We begin with a nanobody of 126 residues, modelled against the DNA-binding transcriptional regulator BolA. It sits with its CDR3 loop across a helical surface and the neighbouring strand, while CDR2 touches down alongside.

Here is the target: MNANAAPSDDAVAQALARVRVALAELSPTVLELEDESHRHEGHGGHRAGQLTHLRVRIVSEAFRGQGRLARHRAVNGLLADEIARGLHALAIEAKAPGE

And here is the starting design: EVQLLESGGGEVQPGGSLRLSCAASGFTFSSYSMSWYRQAPGKQREWVSTIFRDGRTIYAESVKGRFTISRDNAKNTLYLQMSSLRAEDTAVYYCAALRLIYDDGEPPGEEYYDYWGQGTLVTVKP

Modelled complex:
Amino acid sequence: MNANAAPSDDAVAQALARVRVALAELSPTVLELEDESHRHEGHGGHRAGQLTHLRVRIVSEAFRGQGRLARHRAVNGLLADEIARGLHALAIEAKAPGE
Amino acid sequence: EVQLLESGGGEVQPGGSLRLSCAASGFTFSSYSMSWYRQAPGKQREWVSTIFRDGRTIYAESVKGRFTISRDNAKNTLYLQMSSLRAEDTAVYYCAALRLIYDDGEPPGEEYYDYWGQGTLVTVKP
């Protein structure tokens, strides 16, 4: 099934697309992703290849009634594949609508 | 069974050095961020330093330049090299392990950590 898609030449763009699909499980009304990997790798010569630092702003009714730790665990859990691929820093703002 | 076992505590003169170790077992050490915390008599436990899975390190302002955190994934061991010790460094030192990834610019709250050691006492003589 997933093997039918050709990989893109921009591995970070593909990683962000996978993140969007994974977090769509929460049916978010707001989902904003920012790759921050470049802020930690220096100038020039940067090879494409790894999403390592990600900022997430997500609004979902699924977070209603959950504390901050539970919301962070939910996001971490959905991103397990990206964490296995090298994502190791998440800045998370997770809210229910109207918070 | 998960275990975190600290060692290397003891008495030391001001200006002295100690190296703490934390031997880990029962989990995949290389998949965890590791931290040192300390608790002085009568005070709340406070964060000292973190080393992330990729080797990056962060330190509390009170220990920067004096303490060095390191890890050896082949030996499942976390270290804290303490130098230029002061009386205010007297405390029980705890290692702690965290699988959850979090904003690497700030220490997380203590409730985020999956495992804690029992502590090792460091006493810096007055």

Numbering runs sequentially along each chain, without an antibody scheme. The binder's L100, Y102 and Y112 lie against the target helix that carries R68 through N76. Its I101 nestles between the target's I83 and L90, its D103 pairs backbone to backbone with L90, and its D54 meets the target's H88. Every structure and outcome here is a prediction, with no affinity measurement behind it.

Each candidate is made from the best design so far, which I call the parent sequence. Substitutions are always in the binder, and the residues they touch are always BolA's.

Our first candidate is R53W/L100F. In CDR2, R53 only grazes I83, L87 and H88, while in CDR3, L100 rests against H72, R73 and N76. The predicted effect is negative. No reliable placement emerges for the nanobody, so there are no new contacts to inspect. The rings may be too bulky, but we cannot say which substitution is responsible.

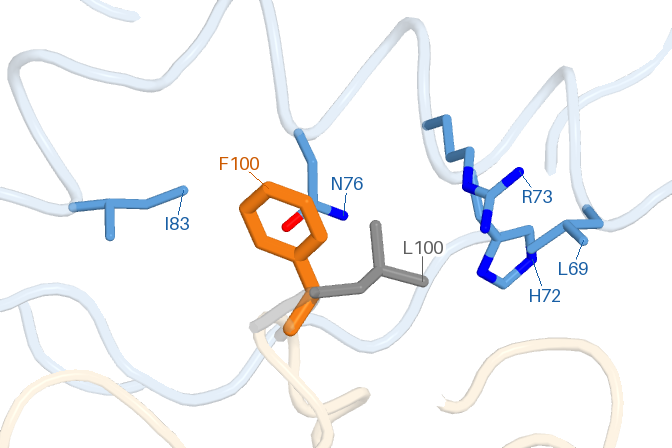
L100F is laid onto the earlier pose near BolA's H72, R73 and N76, with the old side chain gray, the new one orange and target residues blue. The close-ups each come from a single predicted structure, whose polar contacts are dashed; the text counts only contacts that most of the models share.

R53Y/D54Q changes two neighbours in CDR2: the lightly touching R53, and D54, which leans on H88 and hydrogen-bonds to it. Predicted binding is weaker, and we keep the starting design. The pose is uncertain here too. Removing two adjacent charges might disturb the loop, though that is a guess.

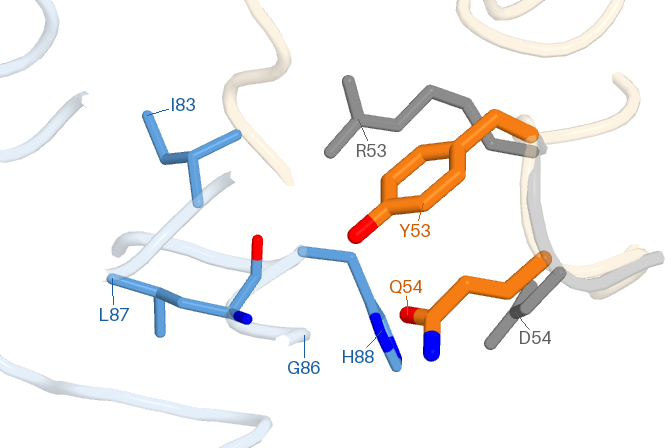
R53Y/D54Q is laid onto the earlier pose beside BolA's I83, L87 and H88.

Now consider Y102I/D104E in CDR3. Y102 lies against R68 and H72 and hydrogen-bonds to R68, whereas D104 has no lasting partner. The pair is predicted to be helpful, and this becomes the parent sequence. I102 gives up the helix contacts and forms a backbone-to-backbone hydrogen bond with L90, while E104 reaches A89. Isoleucine branches close to the backbone and favors an extended chain, which plausibly suits pairing with a strand. Glutamate reaches farther than aspartate, so either change could contribute.

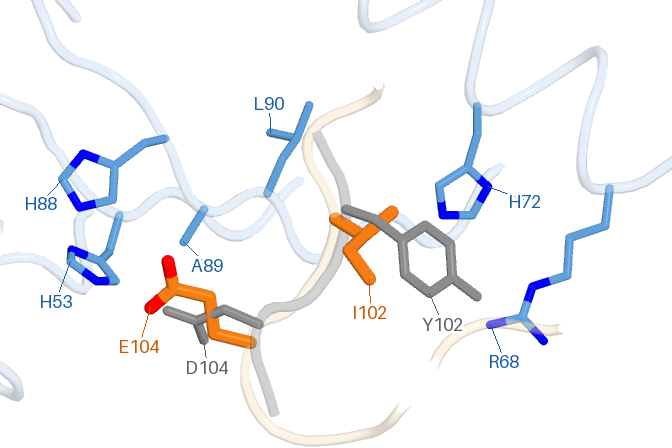
Y102I/D104E is shown with the target's R68, H72, A89 and L90.

Next door is I101Q. The isoleucine sits among I83, H88, A89 and L90, with its backbone hydrogen-bonded to N76. Predicted binding is much weaker, and the complex has no dependable arrangement. The likely difficulty is putting a polar amide into a largely nonpolar patch, where it would shed water and find few partners.

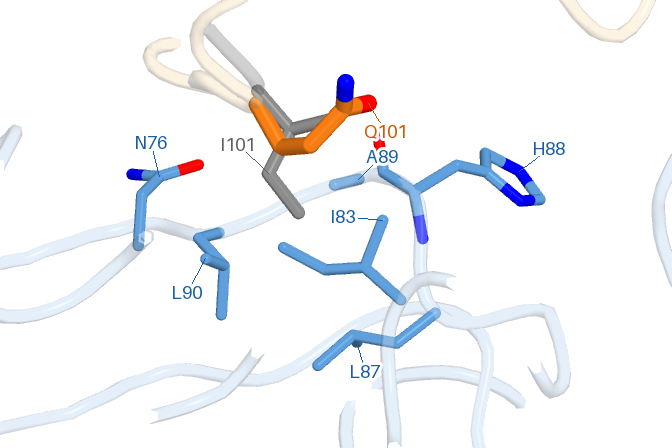
I101Q is shown among the target's I83, H88, A89 and L90.

With R53G, we remove a side chain that makes no consistent contact with BolA in the parent sequence. This is predicted to be very harmful, and no clear binding mode remains. The contacts don't explain it. Perhaps arginine supports the binder's own loops, or its charge matters.

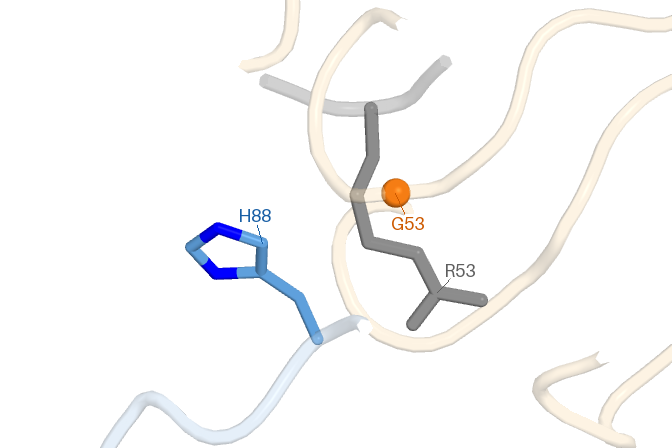
R53G is shown near the target's H88.

What about R53H, which puts a polar ring in place of that same unengaged arginine? The predicted effect is strongly negative, with the nanobody's position unresolved. Glycine's flexibility therefore cannot account for both results, and something particular to arginine seems to count.

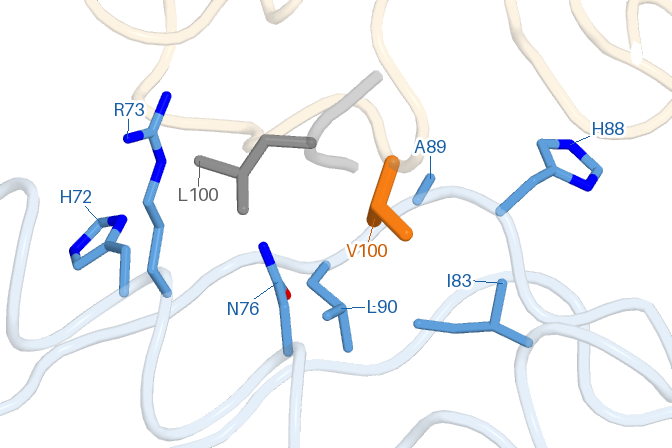
R53H is shown with the target's I83, L87 and H88.

R56E/L100V reverses a charge in CDR2, where R56 brushes H43, and shortens the leucine lying on H72, R73 and N76. Predicted binding falls sharply, and there is no pose we can trust. Valine may not reach the helix, or an acid may be unwelcome at 56. This candidate cannot separate the two.

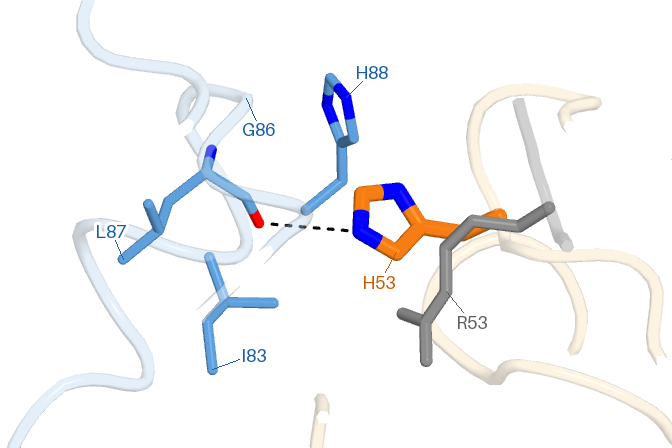
L100V is shown facing the target's H72, R73 and N76.

In L100Y/I102L, that helix-facing leucine becomes aromatic, and the isoleucine whose backbone pairs with L90 becomes its isomer. Together they are predicted to be very harmful. Without a settled complex, we can only suggest that tyrosine crowds the helix, or that leucine holds the extended backbone less well.

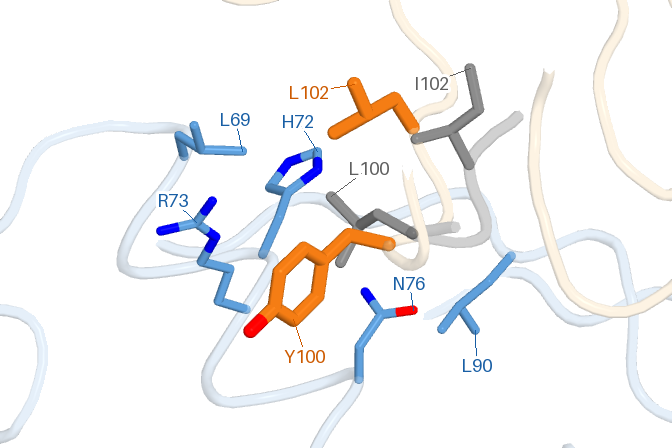
L100Y/I102L is shown with the target's H72, R73, N76 and L90.

I101S puts a small hydroxyl-bearing side chain where isoleucine touches I83, H88, A89 and L90. Predicted binding is far weaker, and the nanobody finds no definite seat. Serine and glutamine differ in size but are both polar, so the common loss is probably hydrophobic packing.

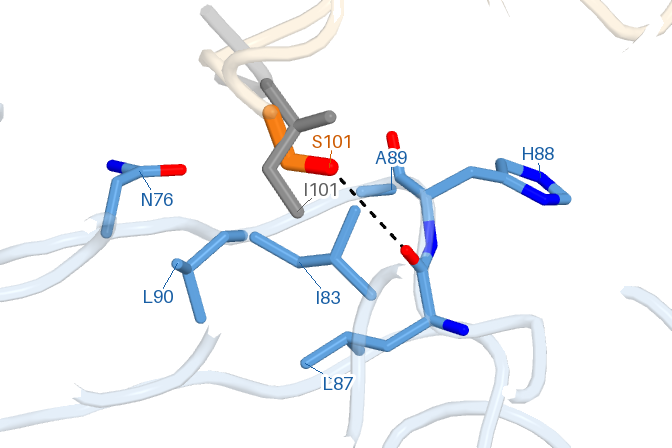
I101S is shown beside the target's I83, H88, A89 and L90.

R53L/I101W offers the same patch a large aromatic ring in place of isoleucine, and also replaces R53, which has no regular partner on BolA. The predicted effect is heavily negative, with no credible pose. Tryptophan may be too big for the space, but replacing R53 could be enough by itself.

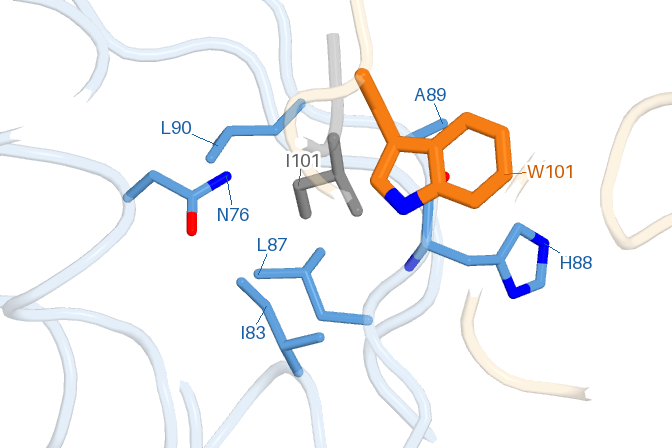
I101W is shown against the target's I83, L87, H88 and L90.

Farther along CDR3, Y112F removes the hydroxyl from a ring resting on L69 and H72. Predicted binding is stronger, so F112 joins I102 and E104 in the parent sequence. The ring keeps both contacts and adds R68, which also gains a hydrogen bond to the backbone of the binder's P108. Here a single substitution earns the credit. Presumably the less polar ring fits better against the leucine and the hydrocarbon stem of the arginine.

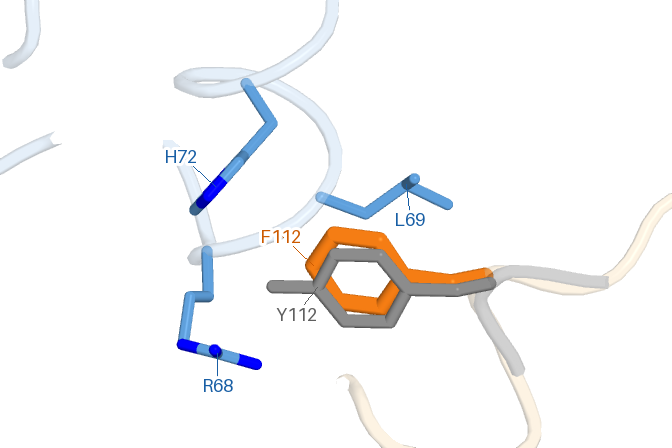
Y112F is shown with the target's R68, L69 and H72.

From there we try R56D/L100F. R56 now lies against H40 and hydrogen-bonds to its side chain and backbone, while L100 touches R73 and N76. This candidate is predicted to be very harmful, and its placement is unreliable. A short acid probably cannot reproduce the arginine's bonds, and phenylalanine may fit the helix poorly. Again, the causes are entangled.

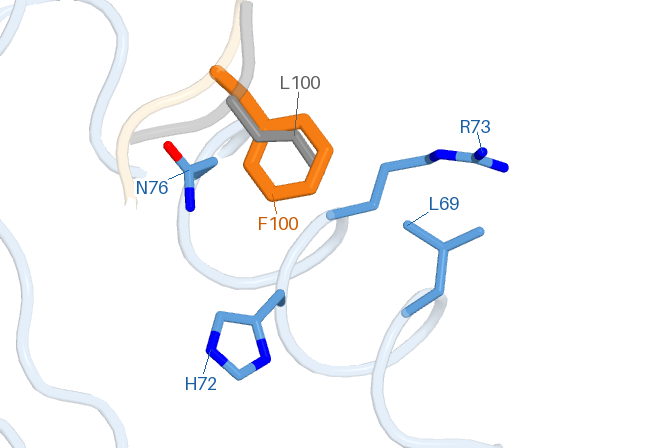
L100F is shown near the target's L69, H72, R73 and N76.

D103Y changes a residue that pairs with the backbone of L90 and rests on A91. The predicted effect is negative, so aspartate stays. Tyrosine preserves both interactions, which leaves the decline unexplained by the contacts. Notice that the larger side chain picks up no new partner.

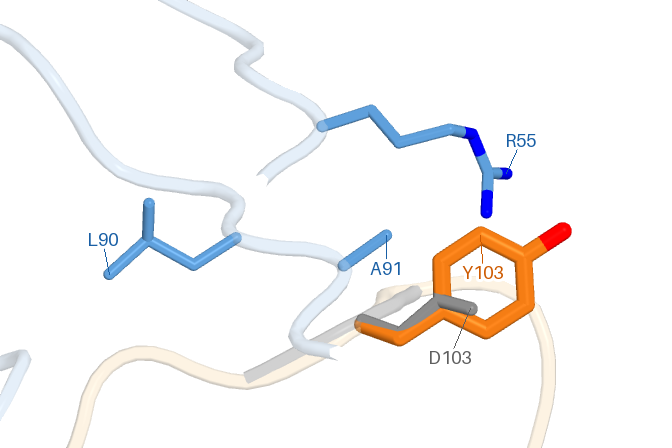
D103Y is shown with the target's R55, L90 and A91.

R56M/P107V replaces the arginine bonded to H40, along with a CDR3 proline that has no persistent contact. Predicted binding strengthens, and both substitutions enter the parent sequence. M56 settles against H43, while V107 still has no steady partner. The gain comes even though the binder's P108 loses its bond to R68 and its D103 now lies near the like-charged E36. Flexible, nonpolar methionine may suit the histidine ring, but releasing the proline could also reshape CDR3 usefully.

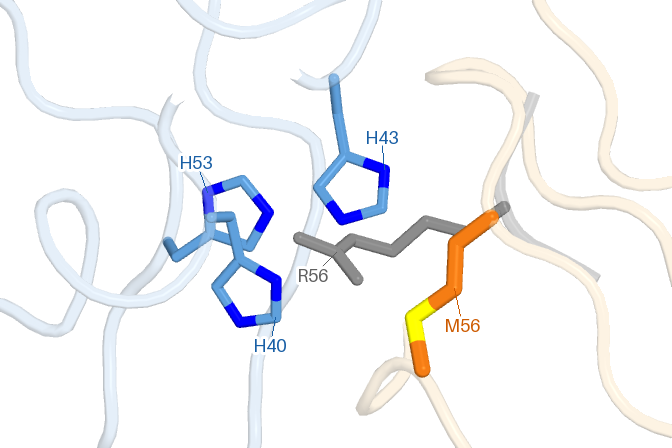
R56M is shown among the target's H40, H43 and H53.

R99K swaps one positive side chain for another at a CDR3 position with no sustained contact. It is predicted to be harmless but brings no gain, so we retain R99. Lysine doesn't engage BolA either, which is probably why so little changes.

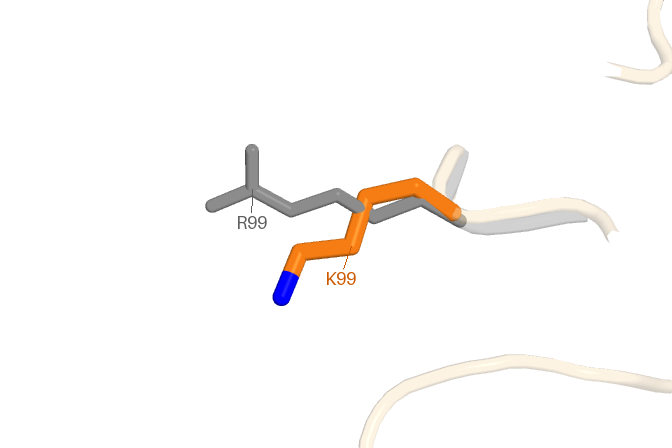
R99K is shown with no target residue close enough to draw.

Back in CDR2, D54Y replaces an aspartate that now simply leans on H88. Predicted binding is essentially unchanged, and the parent sequence stands. Tyrosine leans on H88 as well, suggesting that this contact doesn't require a negative charge.

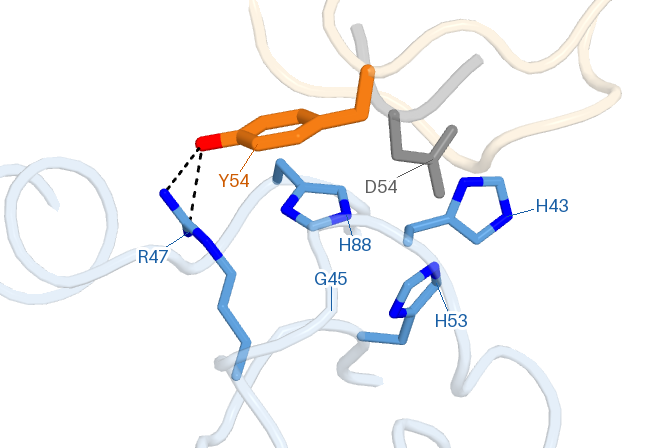
D54Y is shown with the target's H43, R47, H53 and H88.

R53L/I102E changes the arginine, now just skimming I83 and H88, and the isoleucine paired with L90. The predicted effect is strongly negative, and no convincing complex forms in the model. Glutamate may support the strand pairing less well, though the loss of R53 is again a sufficient suspect.

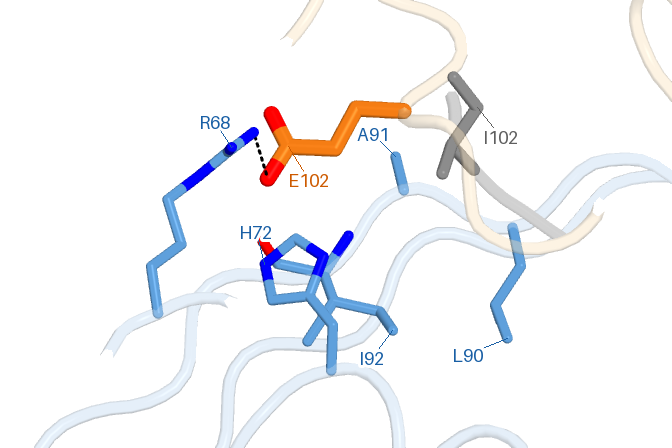
I102E is shown near the target's R68, H72, L90 and A91.

The best design overall therefore carries R56M/Y102I/D104E/P107V/Y112F. Its predicted binding is far stronger than that of the starting design, and its interface is modelled with confidence. In that model, the binder's E104 also hydrogen-bonds to H53, and its E106 forms a salt bridge with R68.

Here is its sequence: EVQLLESGGGEVQPGGSLRLSCAASGFTFSSYSMSWYRQAPGKQREWVSTIFRDGMTIYAESVKGRFTISRDNAKNTLYLQMSSLRAEDTAVYYCAALRLIIDEGEVPGEEFYDYWGQGTLVTVKP

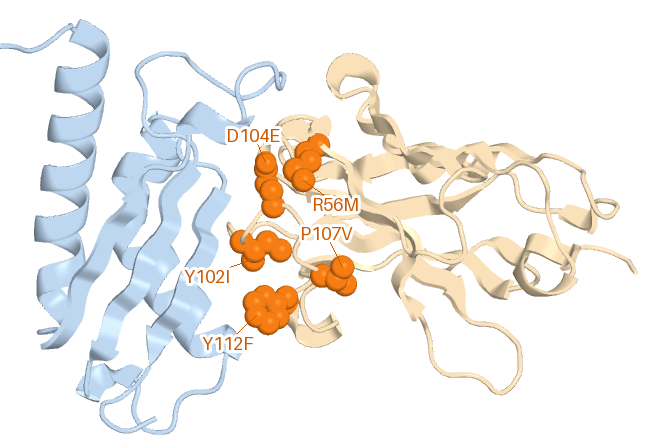
The whole final complex is shown with BolA pale blue, the nanobody pale orange and the side chains that differ from the start as orange spheres.

So what does BolA want from a binder? The predictions favor a CDR3 that pairs with the backbone of the target's L90 through positions 102 and 103, with nonpolar side chains nearby. The clearest preferences are isoleucine at 101, for the patch around I83 and L90, and phenylalanine at 112, against R68, L69 and H72. Leucine at 100 and isoleucine at 102 also look suitable, although neither position is ever changed alone. Around that core, the favored design has glutamates at 104 and 106 facing H53 and R68, and methionine at 56 against H43, which arrives together with valine at 107.

There is room for tyrosine at 54 or lysine at 99. The predictions argue against polar residues at 101 and tyrosine at 103, and more tentatively against acids at 56 or 102 and a resized side chain at 100. They also favor keeping the binder's R53, a reminder that a residue can hardly touch the target and still be costly to replace.